Sequence Changes in a Nanobody Against the DUF6916 Domain-Containing Protein of Aliidongia

The target is the DUF6916 domain-containing protein from Aliidongia, and the binder is a nanobody; residues are numbered sequentially along each chain.

Target sequence: MDQPPMDQQITADDFSPLVGRAFAPVGREERLTLVSVERGRVPPRATLRQPFVLFFQGSQDRLLPEGIYRFEVDGGRSFEFHVMPILTPPGAPQDYQAVFN
Starting nanobody sequence: QVQLVESGGGLVQAGGSLRLSCAASGSVIGIYMMGWYRQAPGKQRELVAAITGGGQTFYADSVKGRFTISRDNAKNTVYLQMNSLKPGDTAVYYCNLIQRIRGEFYFYWGQGTQVTVSS

This is the structural model for those sequences.
């Protein structure tokens, strides 16, 4: 199968309108707020989808472990993607990233 | 710009080991993350392991305890030590590098190296 499933054609534009919204992983109580959508650049000859990174913040009281989760957004679409907590200074909200290559 | 060259792939019997290397050359500054993805025929490319510029590591559940990612900063090279290989590890392994320079992200991929694990 040369084409990805429809959900895997997700682009940065699917997330840009959701900055500031809460993402809730199904089956868990943690809530991550989408802080930014950072579009990447590729070499000129690249033929792949433009890559991007999502940054989220959540409570330091409830760390969401690294993994793949189905996220529901209030009143919106659901998404499935890998998320990683990244090192965060004490006293700041917990940072997370999701890399879409 | 940055170019990535993978090496170390090949054919190995189940239970064996391989060490993959990925050397980055060119304007290798601002490394945000380097990692290994793999893609088997008919399957989606999946994250295997990653290491951040600060040294934090991540692993797919399917390889935890068997694979180790490491980085030699002086050589701008990332390694994947693969132990206890299984036929299900058969795939093309791709190196990925993400740069962040003045807030902008740049993504680079290698051409891939084949790993085949025979039963």
């Amino acid at each position: 199968m040369d084409q990805p499933p429809m959900d895997q054609q997700i682009t940065a534009d699917d997330f840009s309108p959701l900055v500031g919204r809460a993402f809730a992983p199904v089956g868990r109580e943690e809530r991550l707020t989408l802080v930014s959508v950072e579009r990447g650049r590729v070499p000129p000859r690249a033929t792949l989808r433009q890559p991007f990174v999502l940054f989220f913040q959540g409570s330091q009281d409830r760390l969401l472990p690294e993994g793949i989760y189905r996220f529901e957004v209030d009143g919106g679409r659901s998404f499935e993607f890998h998320v990683m907590p990244i090192l965060t200074p004490p006293g700041a909200p917990q940072d997370y990233q999701a890399v879409f290559n | 710009q940055v170019q990535l060259v993978e090496s170390g792939g090949g054919l190995v019997q189940a239970g064996g080991s391989l060490r993959l290397s990925c050397a980055a050359s060119g304007s290798v500054i601002g490394i945000y993350m380097m990692g290994w993805y793999r893609q088997a025929p008919g399957k989606q490319r999946e994250l295997v392991a990653a290491i951040t510029g600060g040294g934090q590591t991540f692993y797919a559940d399917s390889v935890k305890g068997r694979f180790t990612i490491s980085r030699d900063n002086a050589k701008n090279t990332v390694y994947l030590q693969m132990n206890s290989l299984k036929p299900g590890d058969t795939a093309v392994y791709y190196c990925n590098l993400i740069q962040r320079i003045r807030g902008e992200f740049y993504f680079y991929w290698g051409q891939g190296t084949q790993v085949t694990v025979s039963s």

The structures and binding outcomes described here are all computational estimates drawn from predicted interfaces; none has been measured.

When p.Phe105Arg + p.Tyr108Ser is introduced into the starting design, the first current lead, the complex with the target is predicted to be far weaker. Both residues lie in CDR3. Phe105 packs on the target's Glu38, Val53 and Phe55, and its backbone hydrogen-bonds with the backbone of Arg41; Tyr108 packs on Pro43. The model cannot place the mutant reliably, so its new contacts are unknown. A likely reason is that charged arginine replaces an aromatic ring beside Val53 and Phe55. The starting design remains the current lead.

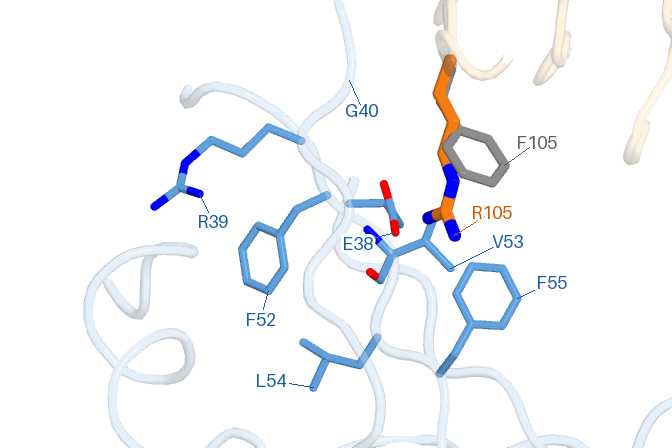
p.Phe105Arg laid onto the earlier design's pose, with the old side chain in gray, the new one in orange and target residues including Glu38, Val53 and Phe55 in blue. Only one of the repeated predictions is pictured each time, with dashes for its possible hydrogen bonds; the discussion ignores those that don't recur across predictions.

Binding after p.Tyr32Met + p.Phe107His is predicted to be far weaker. In the current lead, Tyr32 of CDR1 packs on the target's Phe55 and Gln97 and hydrogen-bonds to Gln97. Phe107 of CDR3 packs on Gly40, Pro51 and Asn101, and pairs with Arg41 backbone to backbone. The mutant's pose is too uncertain to read. Methionine cannot offer tyrosine's hydroxyl, and histidine is more polar than phenylalanine, so either edit may contribute. The lead is unchanged.

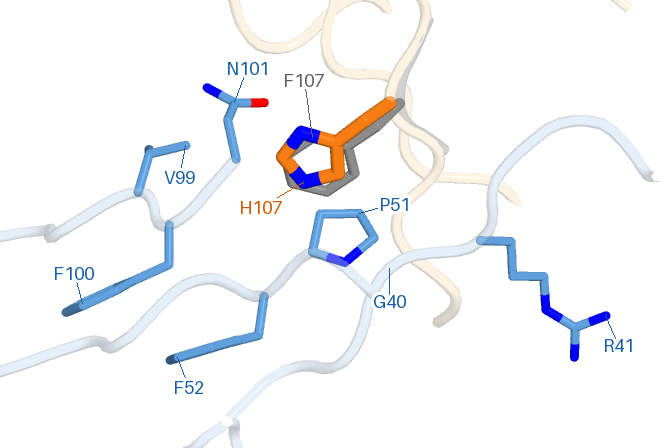
p.Phe107His laid onto the earlier design's pose, near target residues Gly40, Pro51 and Asn101.

Per the model, p.Arg100Gly + p.Tyr108Val probably lowers affinity for the target sharply. Both positions are in CDR3. Arg100 has only a marginal contact with the target's Phe55, whereas Tyr108 packs on Pro43. No dependable pose emerges for the mutant. Valine is smaller than tyrosine and lacks its ring, which may weaken the packing on Pro43, though the glycine could also matter by loosening the loop. The lead stands.

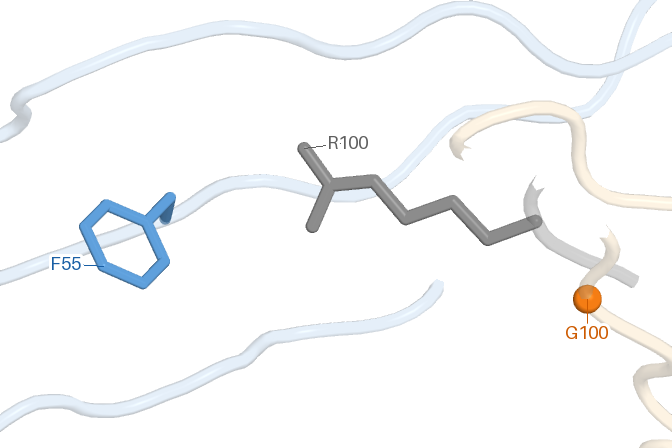
p.Arg100Gly, near target residue Phe55.

When p.Asn96Ala + p.Tyr106Asp is introduced, the complex with the target is predicted to be far weaker. Asn96, in CDR3, hydrogen-bonds to the target's Asn101, and Tyr106, in the same loop, packs on Arg41. The mutant's placement is unreliable. Alanine's side chain cannot form a hydrogen bond, which probably costs the link to Asn101. Aspartate has a charge opposite to that of Arg41, yet the pair as a whole still fares badly. The lead is kept.

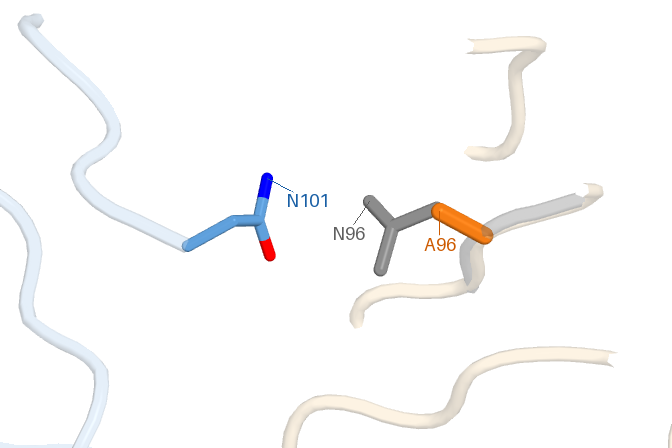
p.Asn96Ala laid onto the earlier design's pose, near target residue Asn101.

Binding after p.Met33Lys + p.Phe58Ile is predicted to be far weaker. Met33, in CDR1, lies at the edge of contact with the target's Met84, Gln97 and Val99; Phe58, in CDR2, packs on Glu66 and Met84. The model gives no trustworthy pose for the mutant. One plausible cause is the lysine, which brings a charge towards the nonpolar side chains of Met84 and Val99. The lead does not change.

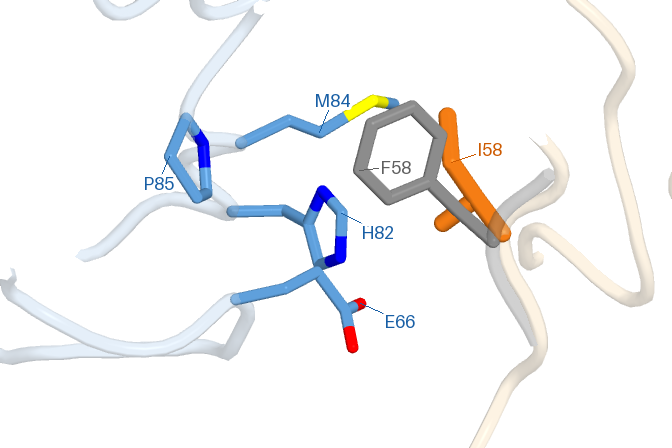
p.Phe58Ile laid onto the earlier design's pose, near target residues Glu66, Met84 and Pro85.

Per the model, p.Tyr32His + p.Tyr59Arg probably boosts affinity for the target. His32, in CDR1, keeps the packing on the target's Phe55 and the hydrogen bond to Gln97, but no longer packs on Gln97. In CDR2, residue 59 makes only marginal contact with Glu66 before and after. Elsewhere, Gln56 now packs on Ile86, while Lys64 loses its salt bridge with Glu66. Histidine, being both aromatic and polar, can plausibly do much of tyrosine's work here, but the contacts do not show which edit brings the gain. This mutant becomes the current lead.

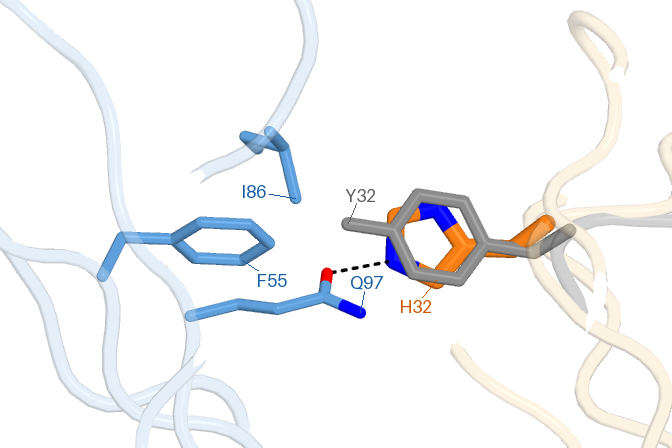
p.Tyr32His, near target residues Phe55, Ile86 and Gln97.

When p.Glu104Asn + p.Phe107Ile is introduced, the complex with the target is predicted to be far weaker. In CDR3 of the current lead, Glu104 forms a salt bridge with the target's Arg41, and Phe107 packs on Gly40, Pro51, Phe52 and Asn101. The mutant has no pose clear enough to interpret. Asparagine is uncharged, so the salt bridge cannot survive, and isoleucine has no aromatic ring. The lead is retained.

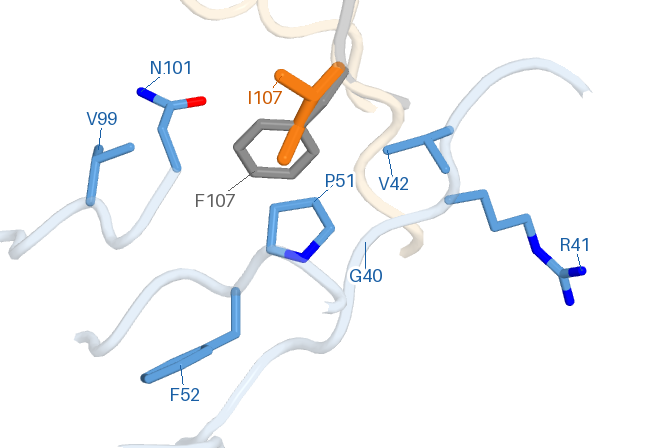
p.Phe107Ile laid onto the earlier design's pose, near target residues Gly40, Pro51, Phe52 and Asn101.

Binding after p.Arg59His + p.Asn96His is predicted to be far weaker. Arg59, in CDR2, scarcely reaches the target's Glu66, while Asn96, in CDR3, hydrogen-bonds to Asn101. The prediction leaves the mutant's contacts unresolved. Histidine is polar too, but it is bulkier than asparagine and may not fit the same spot beside Asn101. The lead carries on.

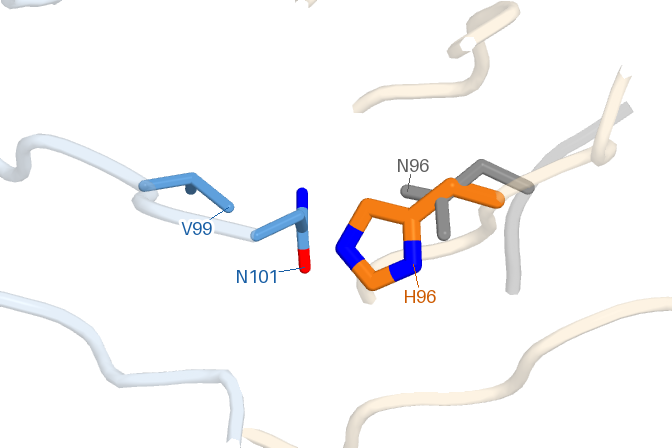
p.Asn96His, near target residues Val99 and Asn101.

Per the model, p.Gln56Tyr + p.Phe58Tyr probably lowers affinity for the target sharply. Both residues belong to CDR2. Gln56 hydrogen-bonds through its side chain to the backbone of the target's Pro85 and Leu87 and packs on Ile86; Phe58 packs on Glu66, Met84 and Pro85. The mutant cannot be placed with confidence. Tyrosine lacks glutamine's amide group, so the backbone hydrogen bonds may be lost. The lead holds.

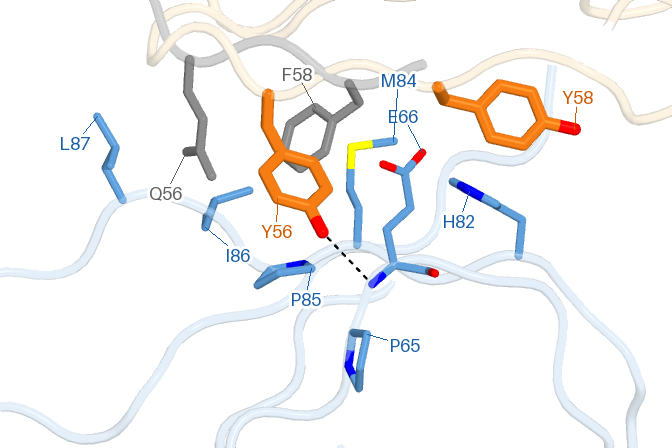
p.Gln56Tyr and p.Phe58Tyr, near target residues Glu66, Met84, Pro85, Ile86 and Leu87.

When p.Phe105Leu + p.Tyr106Trp is introduced, the complex with the target is predicted to be tighter. Leu105, in CDR3, keeps its backbone pairing with the target's Arg41 and its packing on Val53, but gives up Glu38 and Phe55. Trp106 packs on Arg41 and also on Val42. Nearby, Arg100 gains a salt bridge with Glu38, and Glu104 now packs on Arg41. Tryptophan's larger aromatic surface probably helps it cover both Arg41 and Val42, though the two edits are not separated. This mutant is the new current lead.

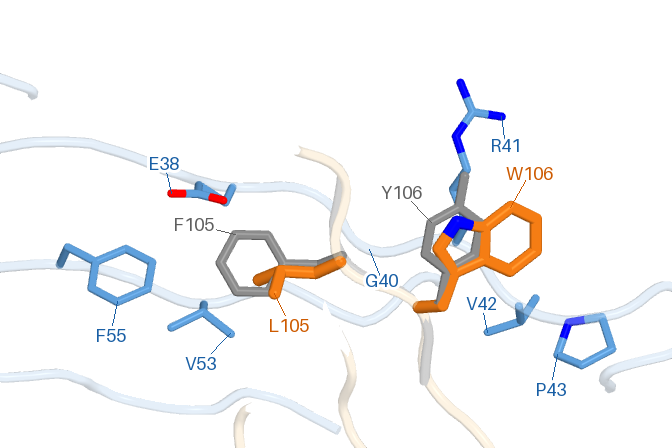
p.Phe105Leu and p.Tyr106Trp, near target residues Glu38, Arg41, Val42 and Val53.

Binding after p.Met33Asn + p.Leu105Phe is predicted to be far weaker. Here the mutant's pose can be read. Asn33, in CDR1, exchanges methionine's packing on the target's Val99 for a hydrogen bond to Gln97. Phe105, in CDR3, packs on Glu38 and Phe55 instead of Val53 and keeps its backbone pairing with Arg41. Two other links vanish: the Asn96 hydrogen bond to Asn101 and the Arg100 salt bridge with Glu38. The binder's Asp61 also comes near Glu66, a like charge. These losses probably outweigh the new contacts. The lead survives.

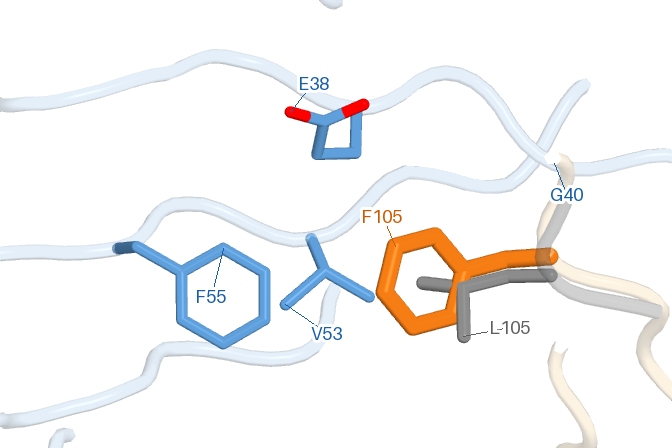
p.Leu105Phe, near target residues Glu38, Val53 and Phe55.

Per the model, p.Arg59Tyr + p.Phe107Gln probably lowers affinity for the target sharply. Arg59, in CDR2, is only marginally in contact with the target's Glu66. Phe107, in CDR3, packs on Gly40, Pro51, Phe52 and Asn101. No firm pose is available for the mutant. Glutamine is polar and has no ring, so it is probably a poor substitute beside Pro51 and Phe52. The lead is not replaced.

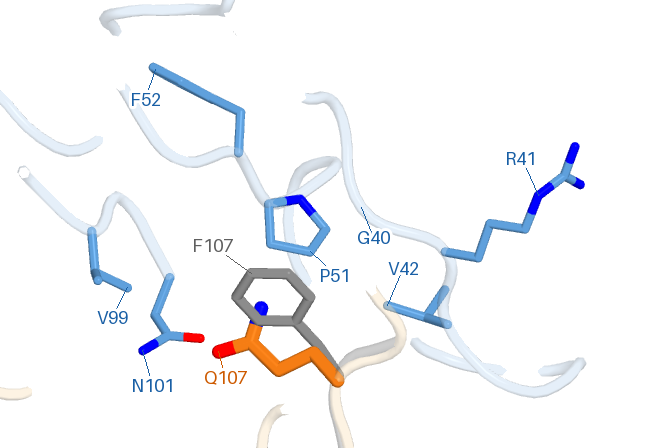
p.Phe107Gln laid onto the earlier design's pose, near target residues Gly40, Pro51, Phe52 and Asn101.

When p.Ile98Lys + p.Arg100Ala is introduced, the complex with the target is predicted to be far weaker. Both edits fall in CDR3, where Ile98 packs on the target's Val99 and Arg100 forms a salt bridge with Glu38. The mutant's interface is not reliably modelled. Lysine sets a charge against nonpolar Val99, and alanine has no charge to offer Glu38; either could explain the drop. The lead stays in place.

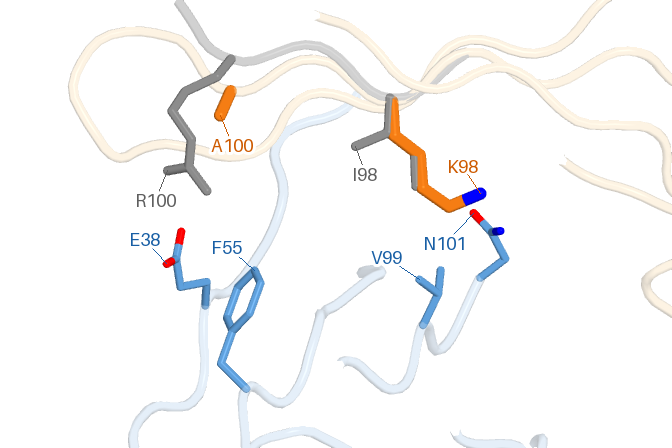
p.Ile98Lys and p.Arg100Ala laid onto the earlier design's pose, near target residues Glu38 and Val99.

Binding after p.Arg59Tyr + p.Trp106Tyr is predicted to be far weaker. Arg59, in CDR2, makes slight contact with the target's Glu66, and Trp106, in CDR3, packs on Arg41 and Val42. The mutant's pose is again too doubtful to describe. Tyrosine is smaller than tryptophan and may cover less of Arg41 and Val42, but the share due to each edit is unknown. The lead remains.

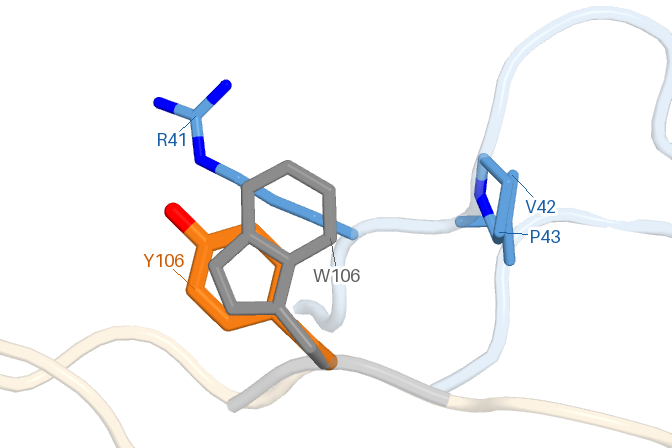
p.Trp106Tyr laid onto the earlier design's pose, near target residues Arg41, Val42 and Pro43.

Per the model, p.Ile29Ser + p.Arg102Asn probably boosts affinity for the target. Residue 29 is in CDR1 and residue 102 in CDR3, and neither has a steady contact with the target before or after the edit. The contacts therefore do not explain the improvement. This mutant becomes the current lead.

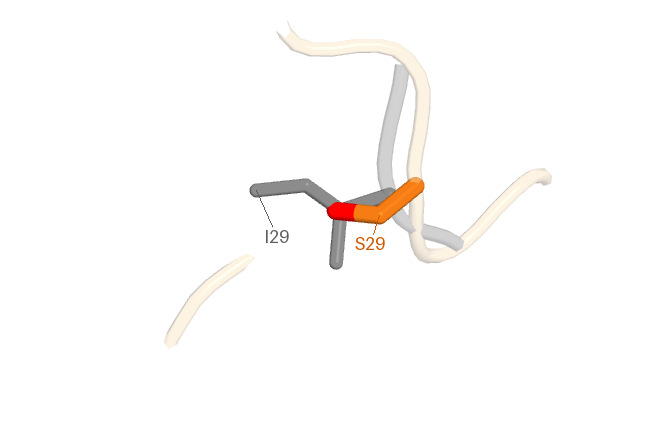
p.Ile29Ser, with no target residue close enough to be drawn.

When p.Trp106Lys + p.Phe107Trp is introduced, the complex with the target is predicted to be far weaker. These neighbours in CDR3 both touch the target: Trp106 packs on Arg41 and Val42, and Phe107 on Gly40, Pro51, Phe52 and Asn101. The mutant yields no pose worth interpreting. Lysine carries the same charge as Arg41, so repulsion is a reasonable suspicion, while the larger tryptophan may fit poorly at 107. The lead is left as it was.

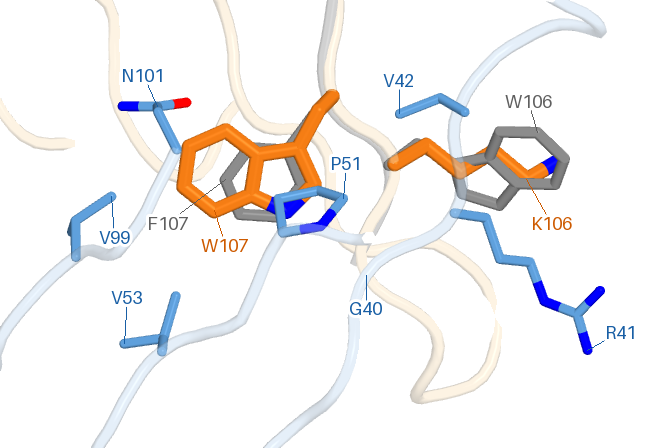
p.Trp106Lys and p.Phe107Trp laid onto the earlier design's pose, near target residues Arg41, Val42, Pro51 and Asn101.

Binding after p.His32Tyr + p.Trp106Tyr is predicted to be far weaker. Tyr32, in CDR1, packs on the target's Phe55 and Gln97 and keeps the hydrogen bond to Gln97. Tyr106, in CDR3, still packs on Arg41 but loses Val42. Leu105 gains packing on Glu38, while Met33 loses Val99 and Glu104 no longer packs on Arg41. The lost packing probably matters more than the gains, although the contacts alone hardly account for so large a drop. The lead is again retained.

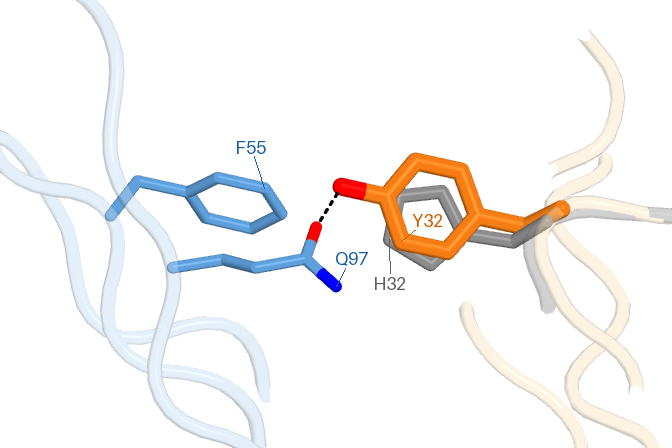
p.His32Tyr, near target residues Phe55 and Gln97.

The best design overall is therefore the p.Ile29Ser + p.Arg102Asn mutant, which also carries p.Tyr32His, p.Tyr59Arg, p.Phe105Leu and p.Tyr106Trp. It is predicted to bind far more strongly than the starting design.

Final nanobody sequence: QVQLVESGGGLVQAGGSLRLSCAASGSVSGIHMMGWYRQAPGKQRELVAAITGGGQTFRADSVKGRFTISRDNAKNTVYLQMNSLKPGDTAVYYCNLIQRINGELWFYWGQGTQVTVSS

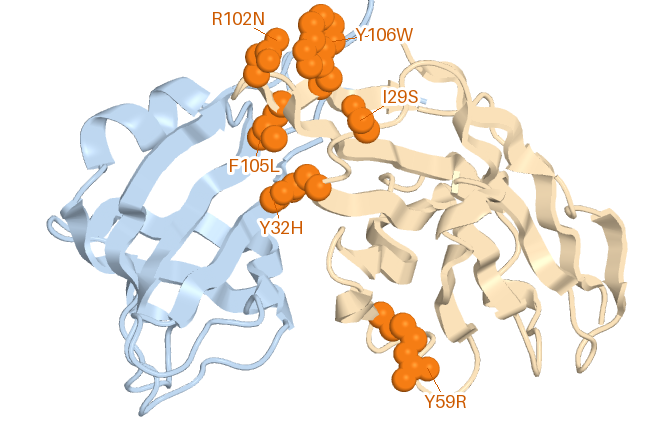
The whole final complex, with the target in pale blue, the binder in pale orange and the side chains that differ from the start as orange spheres.

What the predictions favor for this target is a CDR3 that combines nonpolar packing with well-placed charge. Position 107 appears to want phenylalanine, against the target's Gly40, Pro51, Phe52 and Asn101: histidine, isoleucine, glutamine and tryptophan all appear in much weaker mutants, though always beside a second edit. Position 106 favors a broad aromatic side chain over Arg41 and Val42. Tryptophan belongs to an improved pair, while aspartate, lysine and a return to tyrosine all accompany losses. At 105, leucine on Val53 does well alongside Trp106; arginine, or phenylalanine restored together with p.Met33Asn, does not.

Charge seems useful where it meets its opposite: Glu104 with the target's Arg41, and Arg100 with Glu38. Asn96 is best kept for its hydrogen bond to Asn101, since neither alanine nor histidine is tolerated in the pairs tried. Ile98 on Val99 and Tyr108 on Pro43 also look worth keeping.

In CDR1, histidine at 32 suits Phe55 and Gln97, and methionine at 33 suits Met84 and Val99. In CDR2, Gln56 holds the backbone of Pro85 and Leu87, while Phe58 packs on Glu66, Met84, Pro85 and Ile86. The things to avoid are charge against the nonpolar patches, loss of the paired charges, and swaps at 107. Because every mutant carries two edits, each of these lessons remains a likelihood, not a proof.